Binding an acidic helix with exposed aromatic rings

A surface that mixes oily and charged groups asks two things of a binder. Exposed aromatic rings need a nonpolar cover, while the carboxylates beside them need water, hydrogen bonds or an opposite charge. The site considered here, on an archaeal polymerase nucleotidyl transferase domain-containing protein, posed that problem with two neighboring phenylalanines on a glutamate-rich helix.

Target sequence: MRRRLQRAEMAKKWREWVPRLVEAAREVLGDDVEVYVFGSAAEGRLTAASDVDVLVVVESPPQDFFELERIKEEVETRAGLPRRHPFEIHLVGRGEAEFYLRGLRVTAVRVA

Starting minibinder, 63 residues: QNVEGLTRKDFIERLKEVRDAVKDGRTKRILQRVIKLVESMPSFHPEGFRETLEHLERYKAAQ

Predicted structure:
């Protein structure tokens, strides 16, 4: 079969992909990471243009944006994501995670 | 190390210079991700990029 994996289809089926992202995040960042899906995916209101927002919480994220992007790229690669995918990884510390989850009062589903 | 007066445009030009100079394809992709991030930010606060600039200087010096 030569059906191309579509970005929108991946987003709709995000629950099938997220376990791969969790495993990859643990391999790269350690077993004590917390992972959430939030925003429109968590609320069940995805559109064709929607990202799937993934919050990855670690104790001490790097402050260097090159290192942050390197880590995100490695997680995406280890999870087997194609170059075009809907997942938007937010790599944050505990304080910033509380801002997302409590301060902005977003709907979130904990997935690890 | 001193980021005072650094503009978004100047920083993006530096990122592109390093991207074009490095040979490693993965490193080029990561730099391209940083470029896109900086382009999309609502505002540019150069102090937040101090460590990134130091990292870029090390890459450039290693060429």
């Amino acid at each position: 079969m030569r059906r191309r994996l579509q970005r929108a289809e991946m987003a709709k089926k995000w629950r099938e992909w997220v376990p791969r992202l969790v495993e990859a995040a643990r391999e790269v960042l350690g077993d004590d990471v917390e992972v959430y899906v939030f925003g429109s995916a968590a609320e069940g209101r995805l559109t064709a243009a929607s990202d799937v927002d993934v919050l990855v919480v670690v104790e001490s994220p790097p402050q260097d944006f090159f290192e942050l992007e390197r880590i995100k790229e490695e997680v995406e690669t280890r999870a087997g994501l194609p170059r075009r995918h809907p997942f938007e990884i937010h790599l944050v510390g505990r304080g910033e995670a509380e801002f997302y989850l409590r301060g902005l009062r977003v709907t979130a589903v904990r997935v690890a | 190390q001193n980021v005072e007066g650094l503009t978004r445009k100047d920083f993006i030009e530096r990122l592109k210079e390093v991207r074009d100079a490095v040979k490693d394809g993965r490193t080029k992709r990561i730099l391209q991700r940083v470029i896109k991030l900086v382009e999309s930010m609502p505002s540019f606060h150069p102090e937040g990029f101090r460590e990134t600039l130091e990292h870029l200087e090390r890459y450039k010096a290693a060429q």

All structures and binding effects described here were computed, with nothing measured experimentally.

In the starting model, the binder's T27, I30, L31, L37, M41 and F49 covered the target's rings, F65 and F66. On binder helix 2, R26, R29 and R33 formed salt bridges with target glutamates, while on helix 3, T52 and H55 hydrogen-bonded to the target's D64. Each variant was made from and compared with the reference, meaning the best design so far.

The first variant, T52R+H55N, had far weaker predicted binding. In the reference, both binder residues hydrogen-bonded to the target's D64, with T52 also bonding to the backbone of F65 and H55 resting against D64 and F66. The variant could not be placed reliably, so its contacts were unknown. A long arginine may be unable to reproduce threonine's close-range hydrogen bonds, but neither mutation was tested alone.

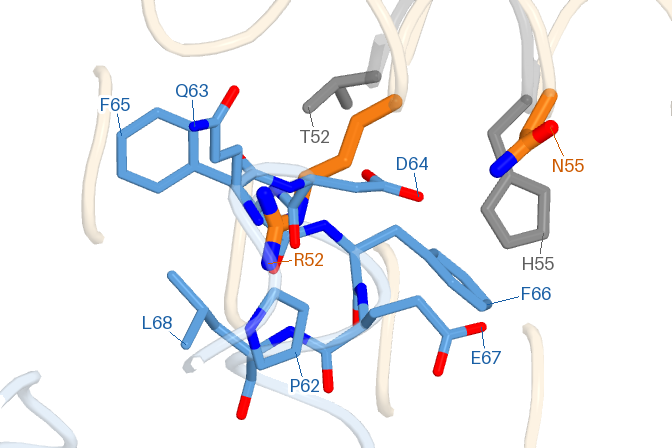
T52R+H55N laid onto the reference pose near target D64, F65 and F66, with old side chains in gray, new ones in orange and target residues in blue. These views use one predicted model apiece and draw its polar contacts as dashes; the discussion ignores those that don't recur across predictions.

For R26I, on binder helix 2, the predicted effect was strongly negative. The arginine had formed a salt bridge with the target's E73, although it also sat near the positive R70. Isoleucine removed both the attraction and the possible repulsion, and no convincing complex emerged. This suggested that the charge was worth keeping despite its awkward neighbor.

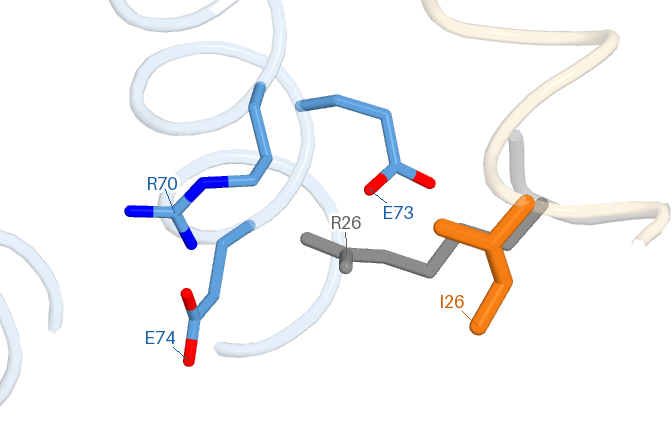
R26I overlaid on the reference pose, beside target R70, E73 and E74.

R33K made predicted binding much weaker. The binder's R33 had lain against the target's E69 and E73 and formed salt bridges with E69 and E76. Lysine kept the charge, yet the binding geometry became uncertain. Arginine's longer reach and broad guanidinium group may be needed to span these glutamates.

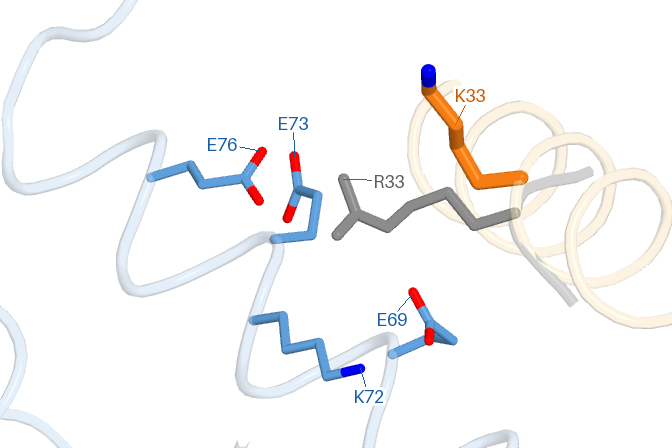
R33K on the reference pose, with target E69, K72, E73 and E76.

On binder helix 3, E51D had a large negative predicted effect. The glutamate had packed against the target's D64, and the aspartate variant gave no dependable arrangement to inspect. A side chain shorter by one carbon perhaps offered less packing surface while keeping an acid next to an acid.

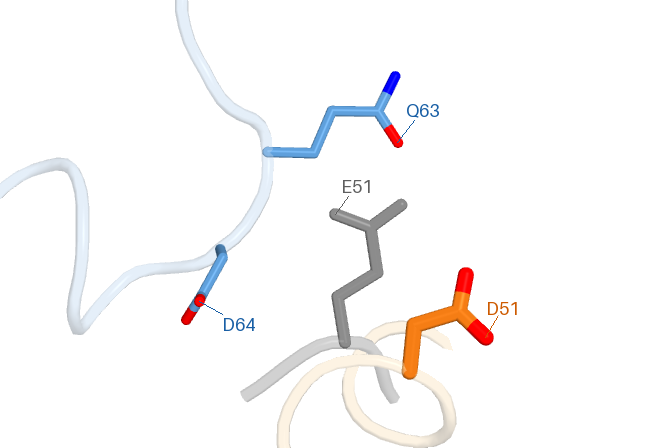
E51D superimposed on the reference pose near target Q63 and D64.

With R33I+V34H, predicted binding was far weaker. Both original binder residues had touched the target's E69, and the variant's placement was unresolved. Isoleucine could not supply the arginine's salt bridges, while histidine put a larger, more polar group where valine had fitted. This pair alone could not show how the cost was divided.

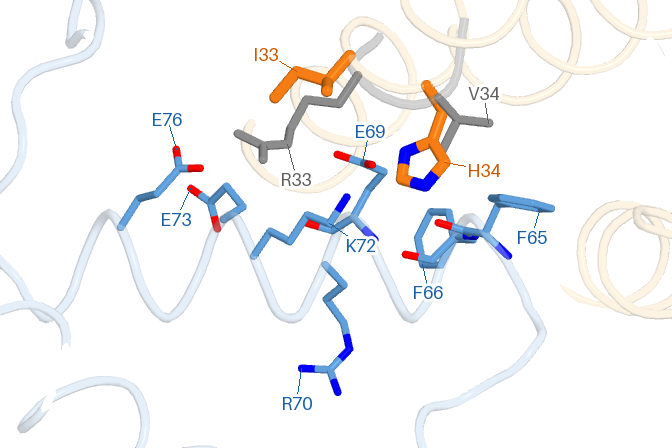
R33I+V34H on the reference pose, facing target F65, E69, E73 and E76.

R29K+E51K also weakened predicted binding greatly. The binder's R29 had paired with the target's E73 and lain against R83, while binder E51 touched target D64. Lysine near that aspartate might seem attractive, but the model offered no trustworthy complex in which to look for a salt bridge. Either lysine could have been responsible.

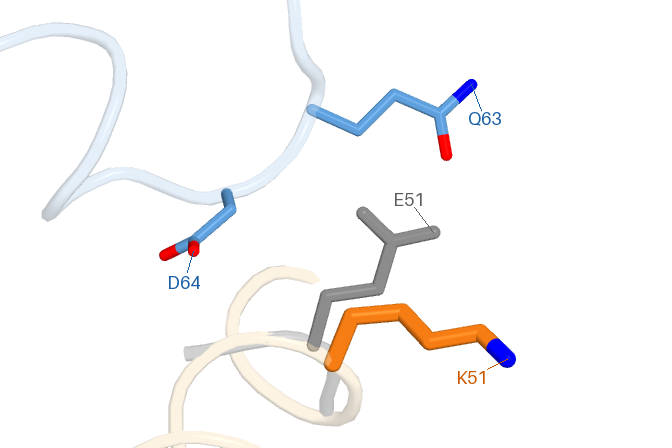
The E51K mutation laid onto the reference pose beside target Q63 and D64.

The predicted effect of Y59W, on binder helix 3, was negative. Neither the tyrosine nor the larger tryptophan kept a consistent contact with the target, so the contacts did not explain the loss. The starting design remained the reference.

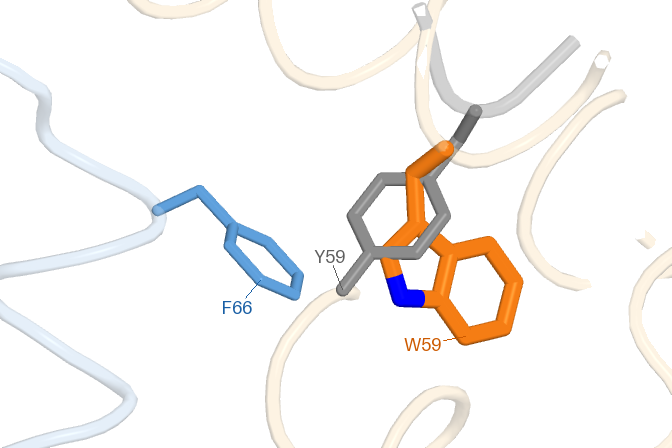
Y59W shown with target F66.

E51P gave stronger predicted binding and became the new reference. Where the glutamate had touched only the target's D64, proline packed against both Q63 and D64, and the binder's V34 gained a contact with target F65. Proline removes a negative charge that aspartate had retained, and its compact ring may suit this loop. It also restricts the backbone, which can be tolerated near the beginning of a helix.

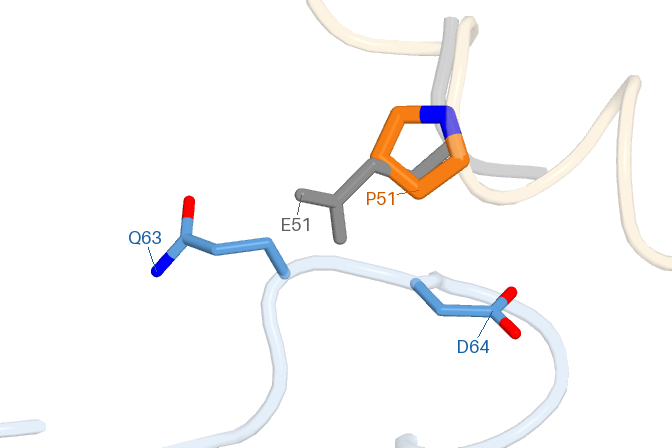
E51P beside target Q63 and D64.

Added to this reference, R33Q left predicted binding far weaker. Glutamine can make hydrogen bonds, but it lacks the charge that the binder's arginine had offered the target's E69 and E76. The variant had no well-defined position on the target. Together with R33K, it suggested that neither polarity nor charge alone was enough here.

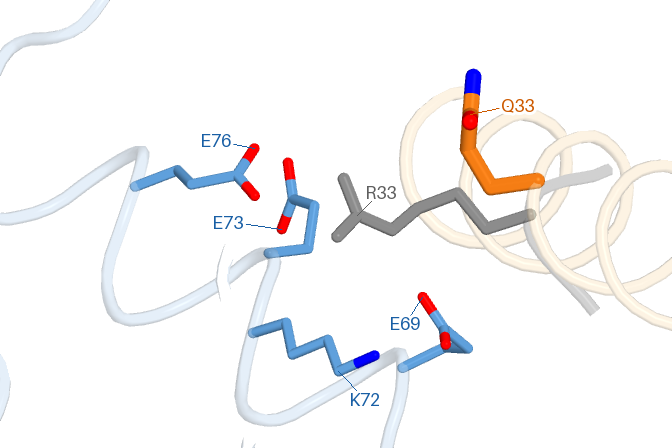
R33Q overlaid on the reference pose, with target E69, K72, E73 and E76.

F49L had a strongly negative predicted effect. The binder's phenylalanine had packed against the target's F65, and with leucine the complex could not be modelled with confidence. Swapping a flat ring for a branched side chain preserves oiliness but changes shape. Leucine may have fitted poorly, though that did not establish a need for the ring itself.

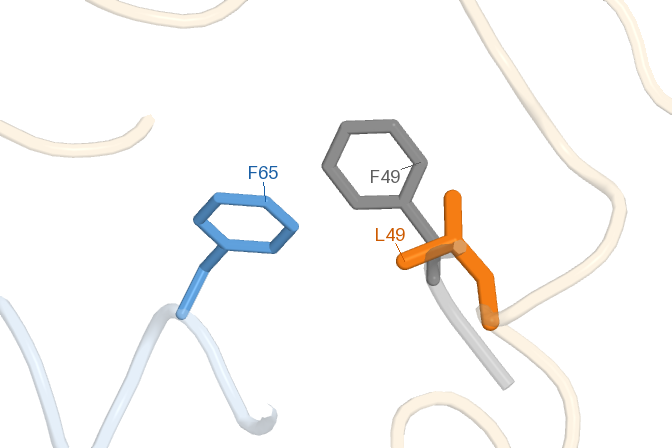
F49L on the reference pose next to target F65.

Predicted binding became much weaker with V34F+L37T. In the reference, the binder's V34 touched the target's F65 and E69, and binder L37 also helped cover F65. No reliable new contacts could be assigned. Phenylalanine might have crowded the interface, or the small, polar threonine might have left the target ring exposed.

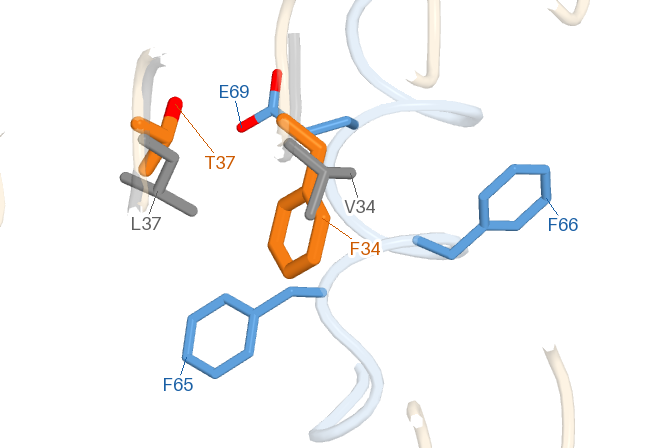
V34F+L37T superimposed on the reference pose near target F65, F66 and E69.

R26E+F49E produced a large negative predicted effect. In the current reference, binder R26 formed salt bridges with the target's E73 and E74, and binder F49 lay against target F65. How the variant would sit was unclear. Both mutations were plausible liabilities, since one brought an acid toward other acids and the other put a charge into a nonpolar contact.

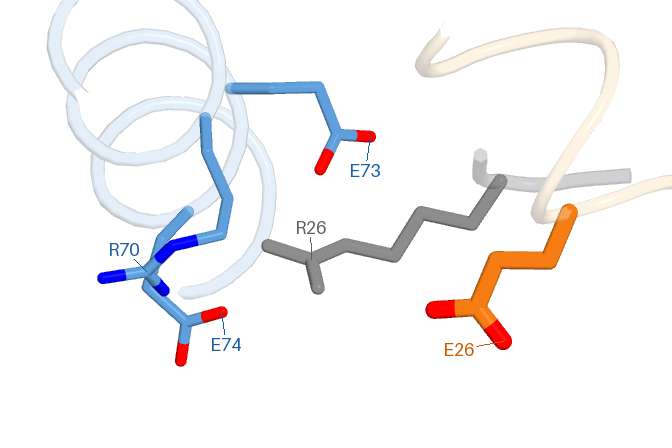
The R26E mutation on the reference pose, with target R70, E73 and E74.

For R29D, predicted binding was far weaker. The binder's arginine had made a salt bridge with the target's E73 and packed against R83 despite their shared charge. Aspartate could in principle attract R83, but no credible bound arrangement appeared. It was probably too short to replace the packing, and E73 may have repelled it.

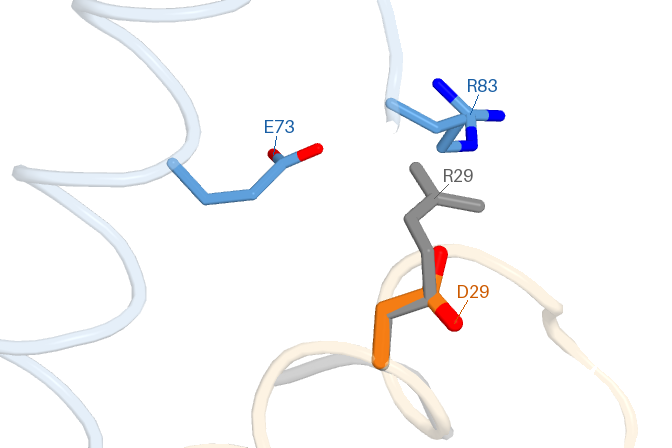
R29D laid onto the reference pose near target E73 and R83.

R33I on its own had a strongly negative predicted effect. Isoleucine could not replace the salt bridges to the target's E69 and E76, and the binder's orientation was again uncertain. The mutation was therefore damaging without V34H, at least in a design carrying E51P.

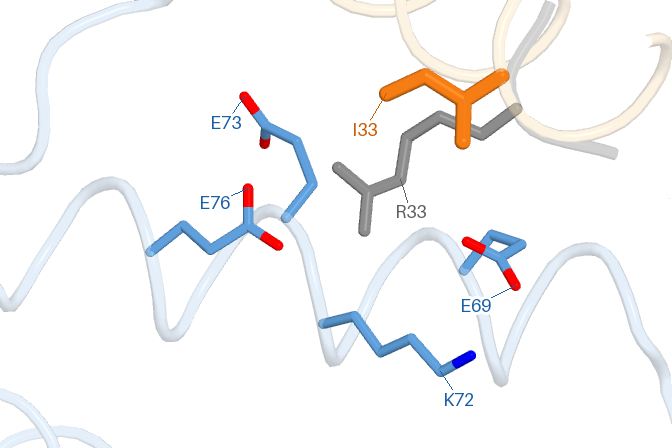
R33I overlaid on the reference pose, facing target E69, K72, E73 and E76.

G48S strengthened predicted binding and joined E51P in the reference. Glycine and serine alike only grazed the target's Q63 and F65, so the contacts offered no explanation. Serine is less flexible than glycine and might have steadied this end of binder helix 3.

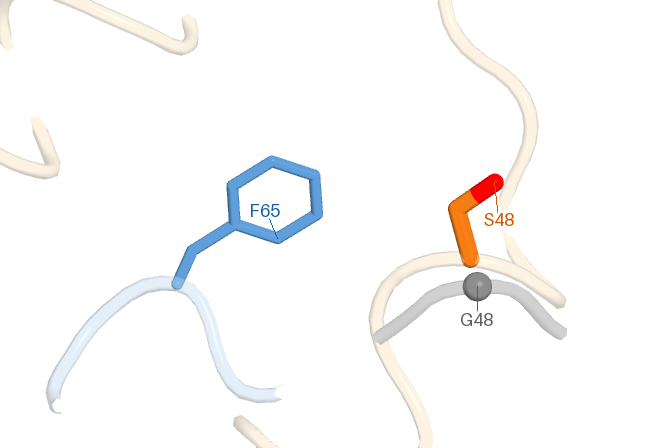
G48S shown with target F65.

The predicted effect of F49A+Y59L was positive, and both mutations were kept. Alanine only brushed the target's F65, where phenylalanine had packed against it. The binder's Y59 had by now come to rest on target F66, and leucine preserved that contact. Elsewhere, binder F11 and T52 gained packing against target F65, and binder L37 reached target E69. Alanine may have made room for neighbors to close around F65 in a way that leucine at position 49 had not. The two mutations were not separated, however, so neither could be given the credit.

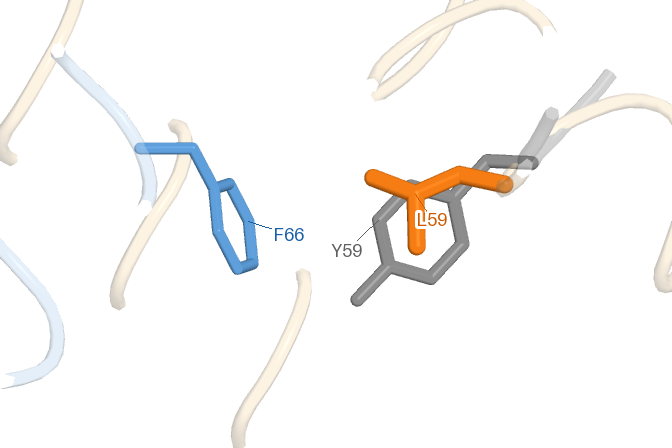
The Y59L mutation beside target F66.

The best design overall carried G48S+F49A+E51P+Y59L. Its interface was modelled with confidence, and its predicted binding was far stronger than that of the starting design.

Final sequence: QNVEGLTRKDFIERLKEVRDAVKDGRTKRILQRVIKLVESMPSFHPESARPTLEHLERLKAAQ

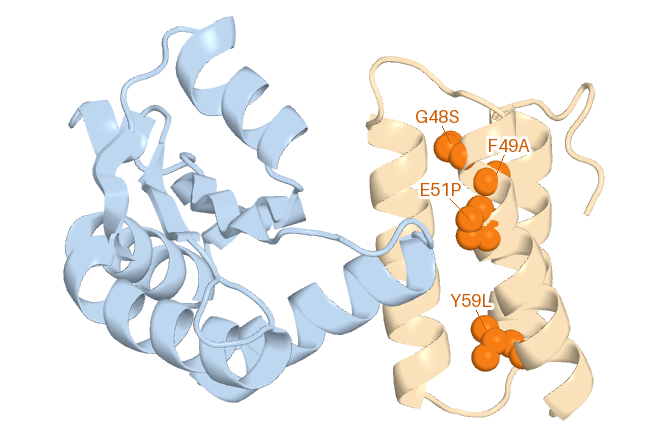
The whole final complex, with the target in pale blue, the binder in pale orange and side chains that differ from the start as orange spheres.

For this target, the predictions favored a fitted, largely nonpolar cover over the two rings. Binder F11, V34, L37, M41 and T52 surrounded target F65, while binder T27, I30, L31, H55 and L59 covered target F66. At the target's Q63 and D64 loop, they favored proline at binder position 51, with T52 and H55 supplying hydrogen bonds to the aspartate. Serine was preferred to glycine at binder position 48, and alanine at 49 did well together with leucine at 59.

Along the target's glutamates, the predictions favored arginine at binder positions 26, 29 and 33, and at 33 even lysine was no substitute. They argued against removing or reversing those charges, keeping an acid at 51, or introducing leucine alone at 49 or tryptophan at 59. The paired mutations also advised caution in disturbing the binder's hydrogen-bonding T52 and H55 or its aliphatic V34 and L37.